Q: The target is the ribonuclease VapC from Verrucomicrobiota, possibly just one domain of it: MPASPVLADSSYYIRLLRQGQDPLRALAAAAATRDLAVCGVIRCEVGRALRPERVRQRFHAAWDVMINVPTDNRLWQDAEQTLWELDRSGITIPLTDAVIGCCARRIGAVVLTYDHHFSHIPGIRATEELL

The starting design is an 82-residue minibinder: DEELRRLARRQFREVFEMIENGRRGEEGIARFRSGFQMLVLYILINDDEELLELFDELKERGASDEEIFAVVGRRVLERLRR

Predicted structure:
Amino acid sequence: MPASPVLADSSYYIRLLRQGQDPLRALAAAAATRDLAVCGVIRCEVGRALRPERVRQRFHAAWDVMINVPTDNRLWQDAEQTLWELDRSGITIPLTDAVIGCCARRIGAVVLTYDHHFSHIPGIRATEELL
Amino acid sequence: DEELRRLARRQFREVFEMIENGRRGEEGIARFRSGFQMLVLYILINDDEELLELFDELKERGASDEEIFAVVGRRVLERLRR
């Protein structure tokens, strides 16, 4: 069976960049055995923080070749339902994490993340590192 | 990094063999997609200006991803043998 796609969330990119590491290197290694995915929320959250235009263009080129999970009306409905159910359980997560989680769930991707909120989202797998 | 170089060499060789054999199914489509992702990321992390320019030129000409892989991937494999 092929390995699940990987969807690295904003925290994965941002943490590594702050540490002087290149997230694209880890993702290139993952691409040897897995599809890579991204969604618009991640592109916005990471992209807004990138300073030199050359660096922005570099990340745009990487994201353009990944699976870009669309945020259509059904995905927004899934995110609303996810947030509603978590609220009923006393758990509050950011809207952006719910959207990212729903994108990962739609394509069966594992979320590569340092953000513990993803552990609350039903039906997804989240990890800080790939084995 | 030697481990990443080893992974890239294996992945790109396998994708070339698949293309040469004309094998296309859902498995073949997925293998090409991840191989193409790895190719693009590999040239980006190495900051290979020559290959990045070639990639852009092929894209502007309307080359398919498969055509781009055939040209750029071959160049990367040549570099990996050095």

Where does it sit on the target?

A: The site spans a helical stretch from Leu24 to Ala32, another from Arg58 to Val65, and loop residues including Asp35, Leu36, Met66 and Ile67. The binder meets it with its first two helices. All structures and binding effects here are computed predictions, not measurements. Each variant is compared with the template, the best design up to that point.

Q: What does Leu41Ala do in the binder's second helix?

A: It is predicted to be severely damaging. Leu41 rests against the target's Leu27, Ala28 and Ala62, bridging both helical stretches. With alanine, no reliable binding arrangement emerges, probably because a methyl group leaves this hydrophobic space unfilled.

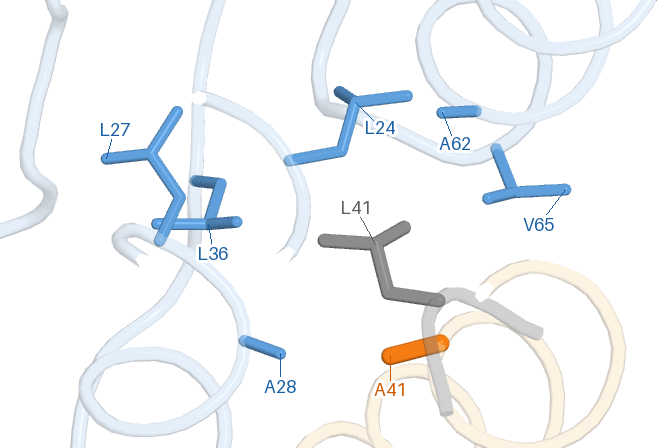
Leu41Ala near target Leu27, Ala28 and Ala62, with the old side chain gray, the new one orange and target residues blue. Dashes in these pictures mark polar contacts in a single prediction; the description keeps to bonds found in a majority of the models.

Q: And Leu4Val, in the first helix?

A: This is expected to reduce affinity. Leu4 covers the target's Ala28 and Ala29, whereas the shorter valine reaches only Ala29. Binder Leu41 also trades target Leu27 and Ala62 for Leu24. A few contacts form elsewhere, but apparently do not compensate.

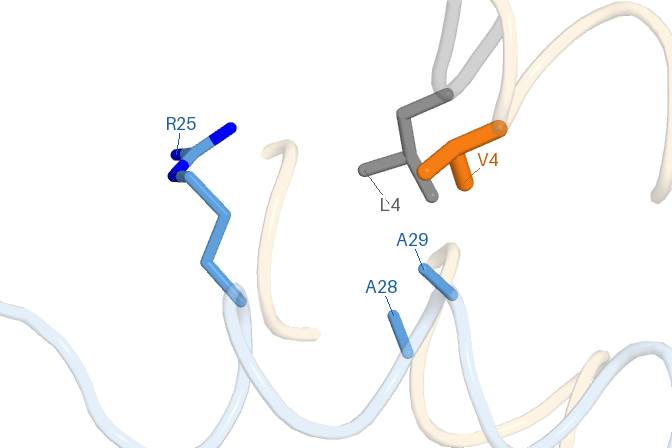
Leu4Val beside target Arg25, Ala28 and Ala29.

Q: How does Gln37Leu fare?

A: A large reduction in affinity is expected. From the second helix, Gln37 hydrogen-bonds to the backbone of target Leu36 and Val65 and lies against both, as well as Met66. Leucine touches Ala31 and Leu36 but cannot make those bonds, likely leaving backbone groups without partners. Binder Arg33 also loses its packing against target Asp35 and Ile67.

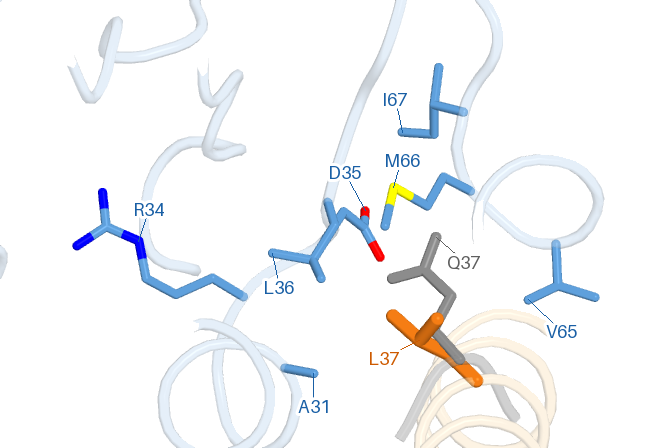
Gln37Leu among target Ala31, Leu36, Val65 and Met66.

Q: What about Ile45Val?

A: It is predicted to be advantageous, and this variant becomes the template. Both side chains, further along the second helix, nestle against target Leu24 and Arg25. Valine may fit more comfortably with one carbon fewer, but the unchanged contacts do not explain the gain.

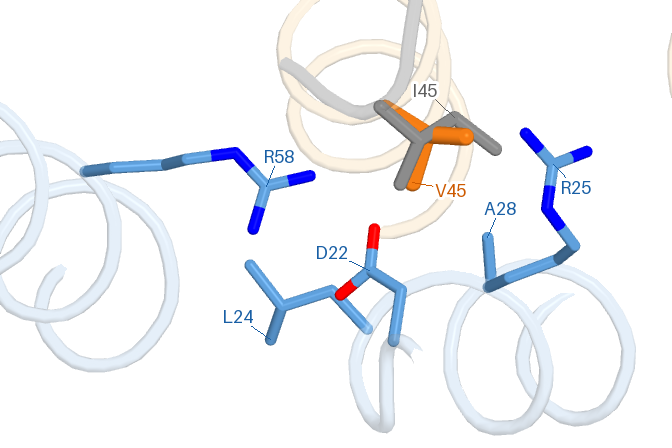
Ile45Val beside target Leu24 and Arg25.

Q: What happens with Ala30Pro?

A: The mutation is predicted to be damaging. Either residue only grazes target Asp35, so the cause may lie within the binder. Position 30 is in the second helix, which proline could strain with its rigid ring and missing backbone amide hydrogen.

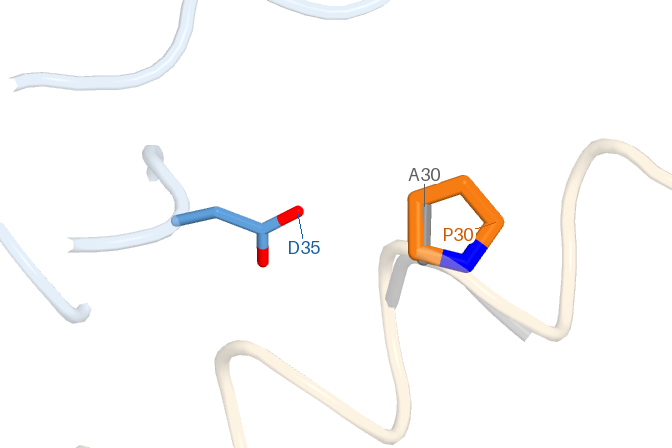
Ala30Pro near target Asp35.

Q: And Ala30Ser at the same position?

A: Serine is predicted to be tolerated, with essentially no change, so the template keeps alanine. It brushes target Asp35 just as lightly. This suggests that proline's problem is its backbone geometry, since another small residue serves as well as alanine.

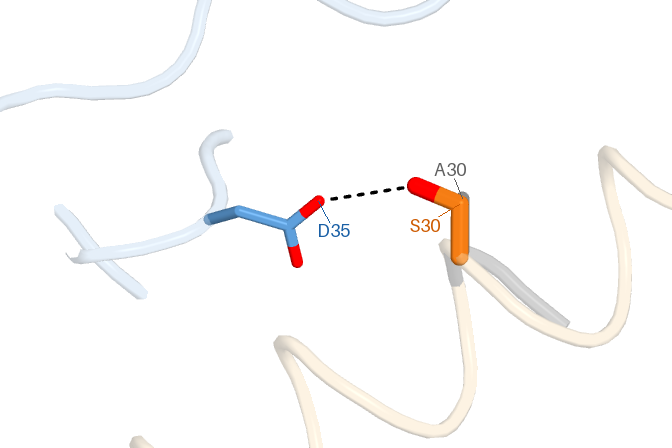
Ala30Ser near target Asp35.

Q: What is the effect of Gly25Thr?

A: Affinity is expected to stay about the same, and the mutation is not kept. This position lies in a binder loop, where neither glycine nor threonine makes lasting contact with the target.

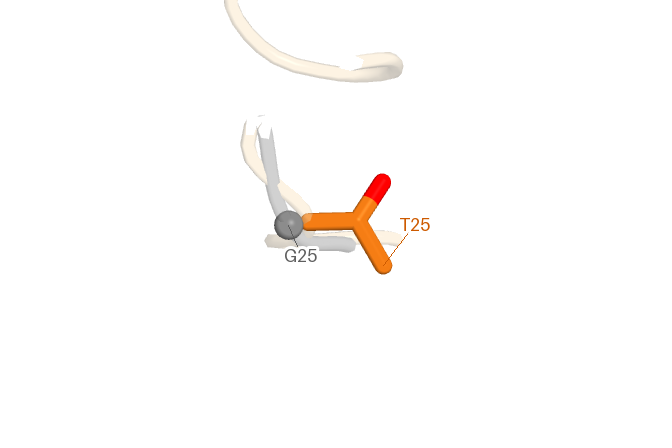
Gly25Thr, with no target residue close enough to be drawn.

Q: How about Leu41Tyr?

A: Tyrosine is expected to reduce affinity sharply. Leucine's contacts with target Leu27, Ala28 and Ala62 give way to a complex that cannot be modelled with confidence. Taken with the alanine variant, this suggests a snug hydrophobic space that a methyl underfills and a bulky, hydroxyl-bearing ring overcrowds.

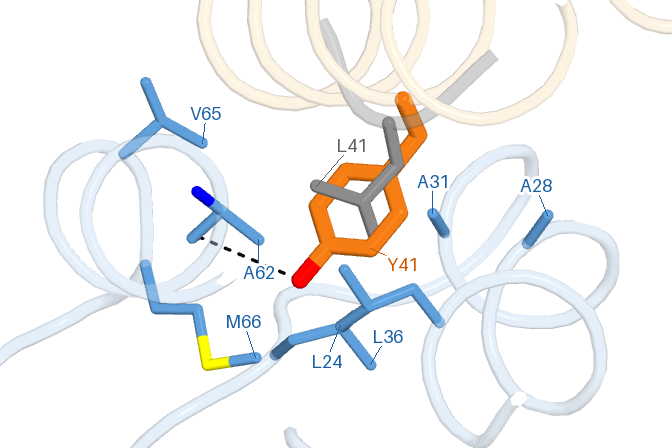
Leu41Tyr among target Leu24, Ala28, Ala62 and Val65.

Q: What does Gln11Ala do?

A: It is expected to enhance affinity, and it joins Ile45Val in the template. In the first helix, Gln11 hydrogen-bonds to the backbone of target Ala31 and touches Ala32. Alanine gives up the bond but keeps the Ala32 contact, while binder Arg31 gains a hydrogen bond to that residue's backbone. A small side chain may settle more easily against this alanine-rich surface.

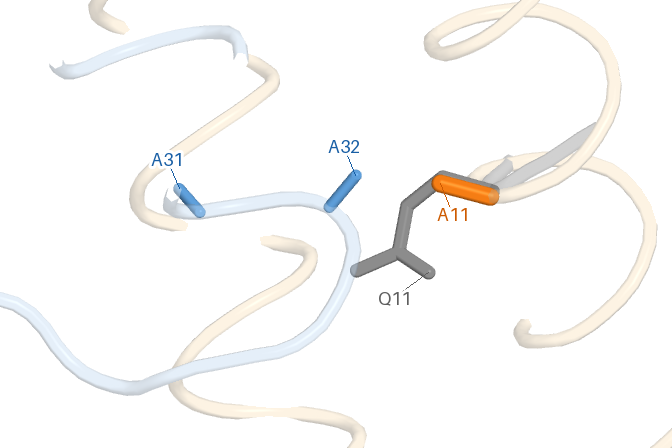
Gln11Ala beside target Ala31 and Ala32.

Q: How does Ala30Ser behave on this template?

A: Again it is predicted to be tolerated, with no clear gain, and is not adopted. Where alanine only skims target Asp35, the serine now hydrogen-bonds to it, while binder Arg31 loses its bond to target Ala32. A hydrogen bond at the interface's edge may add little because water competes for it.

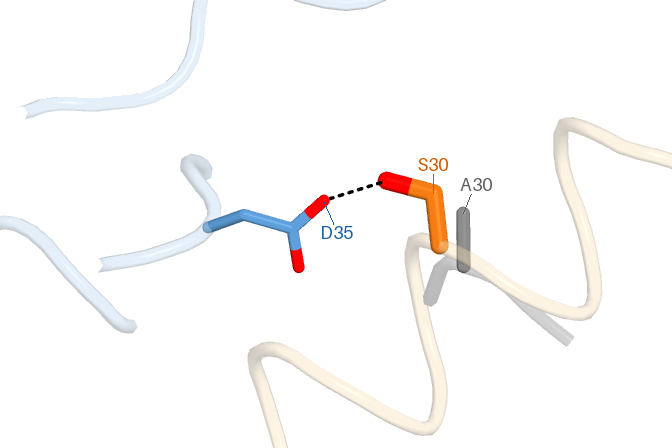
Ala30Ser on the updated template, near target Asp35.

Q: And Phe36Tyr?

A: The prediction is neutral, leaving the template as it is. This second-helix ring has only glancing contact with target Val65, with or without the hydroxyl, which seems to find no partner on the target.

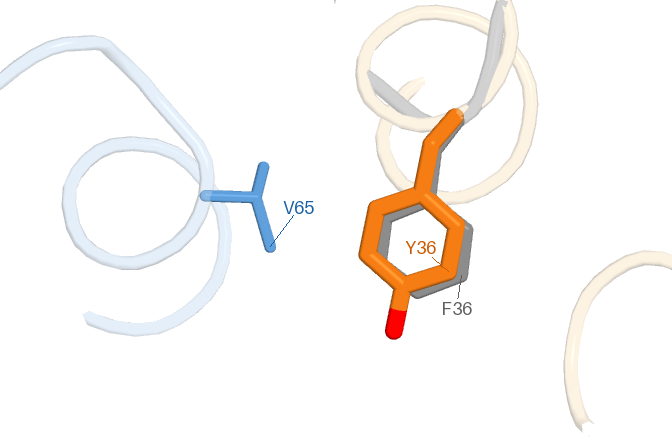
Phe36Tyr near target Val65.

Q: What comes of Ser34Lys?

A: Lysine is predicted to be tolerated without benefit, so serine stays. From the second helix, Ser34 lightly touches the target's Ala31, Arg34 and Asp35, while lysine extends along its Thr33, Arg34 and Asp35. Binder Leu7 and Phe36 gain contacts, but Ala11, Arg31 and Gln37 each lose one, so the changes may cancel.

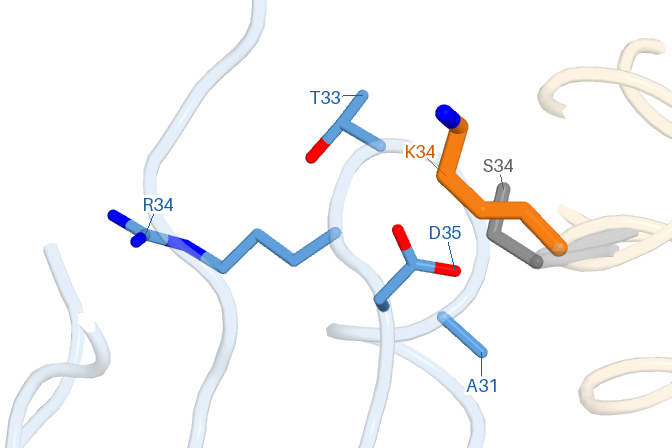
Ser34Lys beside target Thr33, Arg34 and Asp35.

Q: And Ser34Arg?

A: Little change in affinity is expected, and it is not carried forward. Like lysine, arginine replaces serine's faint contacts with packing along target Thr33, Arg34 and Asp35, and binder Ala11 and Arg31 lose touch with target Ala32. Neither positive side chain forms a salt bridge with Asp35.

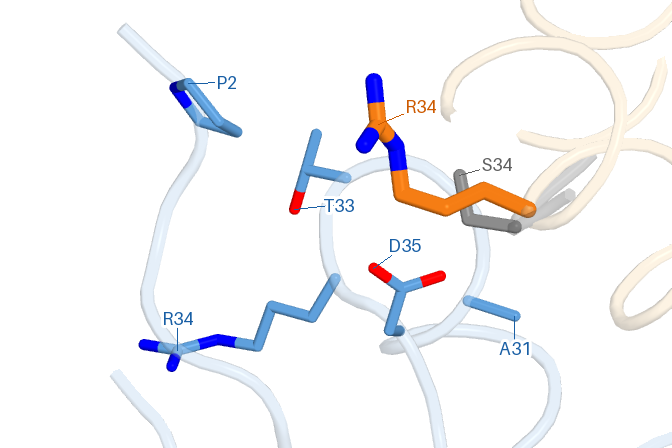
Ser34Arg beside target Thr33, Arg34 and Asp35.

Q: What does Tyr42Glu bring?

A: It is predicted to be highly damaging. Both residues, in the second helix, hardly reach target Ala28, but contacts elsewhere disappear: binder Asp1 loses its salt bridge with target Arg25, Leu7 leaves target Ala29, and Met38 leaves target Ala28. The ring may hold these neighbors in place, which a charged glutamate would do poorly.

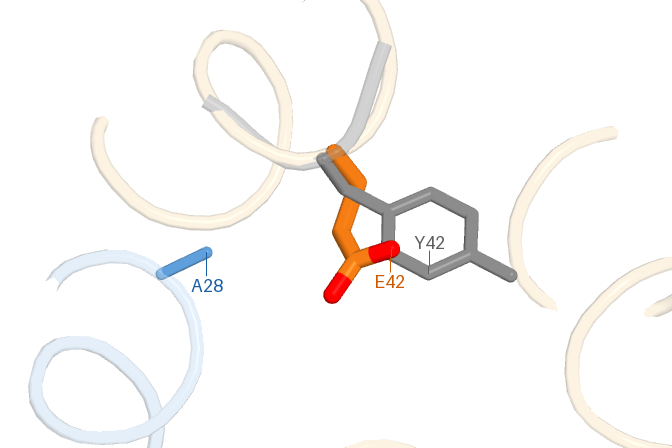
Tyr42Glu near target Ala28.

Q: How does Val45Asn compare?

A: Affinity is expected to fall steeply. Valine touches target Leu24 and Arg25, but asparagine retains only Arg25. The two are similar in size, so polarity is the likely cause: an amide is a poor partner for leucine, which both valine and isoleucine can pack against.

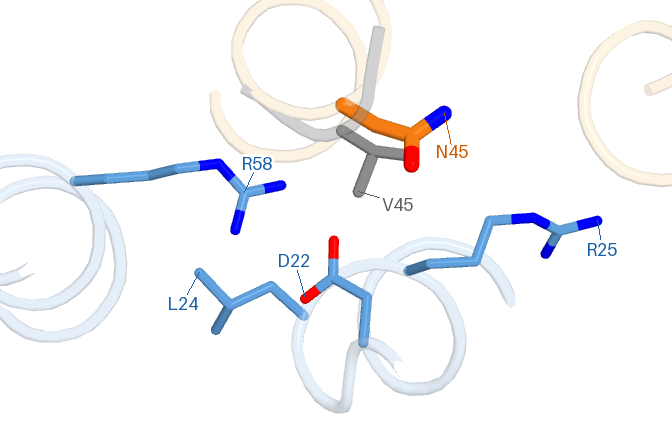
Val45Asn beside target Leu24 and Arg25.

Q: What about Arg31Leu?

A: The swap is predicted to be tolerated, with no real difference, and the template keeps arginine. The hydrogen bond from this second-helix position to the backbone of target Ala32 vanishes, and leucine makes no lasting contact, though binder Leu7 now reaches Ala32. That bond therefore seems dispensable, and is unlikely to explain the gain from Gln11Ala alone.

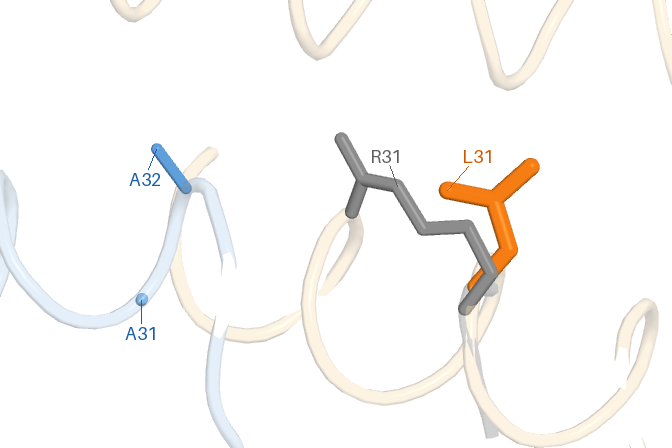
Arg31Leu near target Ala31 and Ala32.

Q: And Leu4Lys?

A: Lysine is expected to reduce affinity greatly. It gives up leucine's hold on target Ala28 and Ala29, and the binder's Asp1, Leu7 and Arg31 lose contacts too, despite a new hydrogen bond from the backbone of Val45 to target Arg25. A positive charge probably suits neither the alanines nor the nearby arginine. Valine, which still covers one alanine, is predicted to cost less.

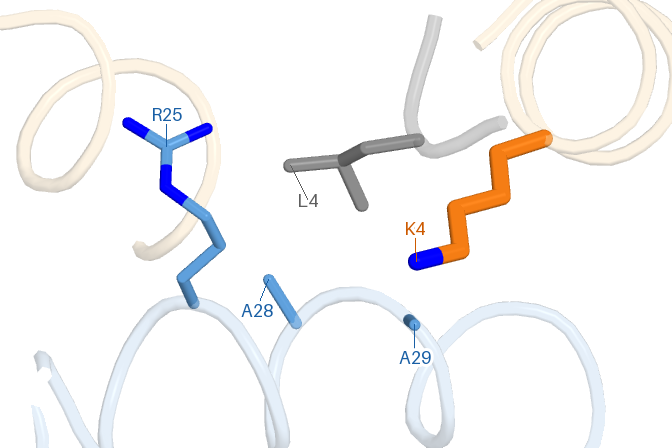
Leu4Lys beside target Arg25, Ala28 and Ala29.

Q: What does Ser34Ala do?

A: This mutation is predicted to be damaging. Alanine skims target Ala31, Arg34 and Asp35 just as serine does, and binder Leu7 gains target Ala32, so the contacts offer no explanation. Since serine, lysine and arginine perform alike, a polar side chain may suit this spot beside the charged loop.

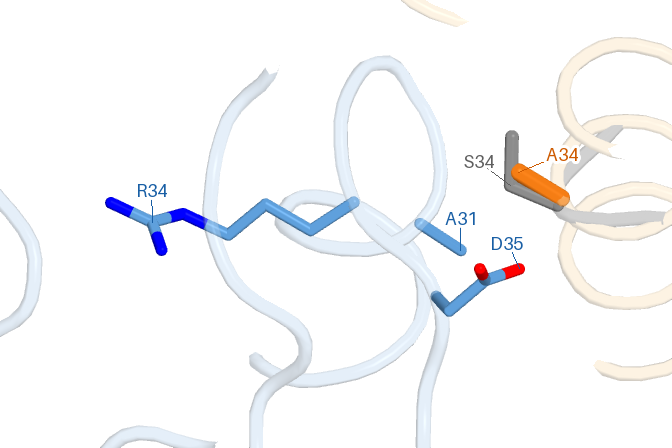
Ser34Ala near target Ala31, Arg34 and Asp35.

Q: Which design comes out best overall?

A: The Gln11Ala/Ile45Val variant, which has a confidently modelled interface and is expected to enhance affinity over the starting design.

Its sequence is: DEELRRLARRAFREVFEMIENGRRGEEGIARFRSGFQMLVLYILVNDDEELLELFDELKERGASDEEIFAVVGRRVLERLRR

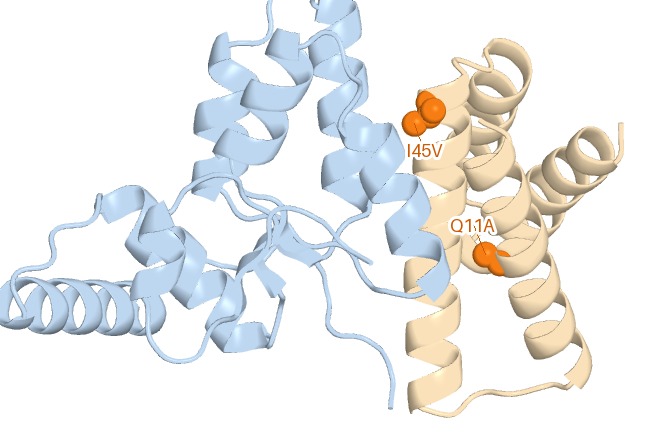
The final complex, with the target pale blue, the binder pale orange and the side chains of Gln11Ala/Ile45Val as orange spheres.

Q: What does this target want from a binder?

A: The predictions favor closely sized hydrophobic side chains against the target's helices: leucine at binder position 41 between Leu27, Ala28 and Ala62, leucine at 4 over Ala28 and Ala29, valine at 45 against Leu24, and alanine at 11 beside Ala32. They also favor Gln37, whose amide bonds to the target's backbone, and Tyr42, which may support the interface indirectly. Binder Leu7, Arg33, Met38, Val40 and Leu44 make contacts too, but no variant tests them.

At the binder's periphery, positions 25, 31 and 36 accept the substitutions tried, 30 takes alanine or serine, and 34 appears to prefer a polar residue. The predictions disfavor a much smaller or larger side chain at 41, a shorter or charged one at 4, a polar one at 45, leucine at 37, glutamate at 42 and proline at 30.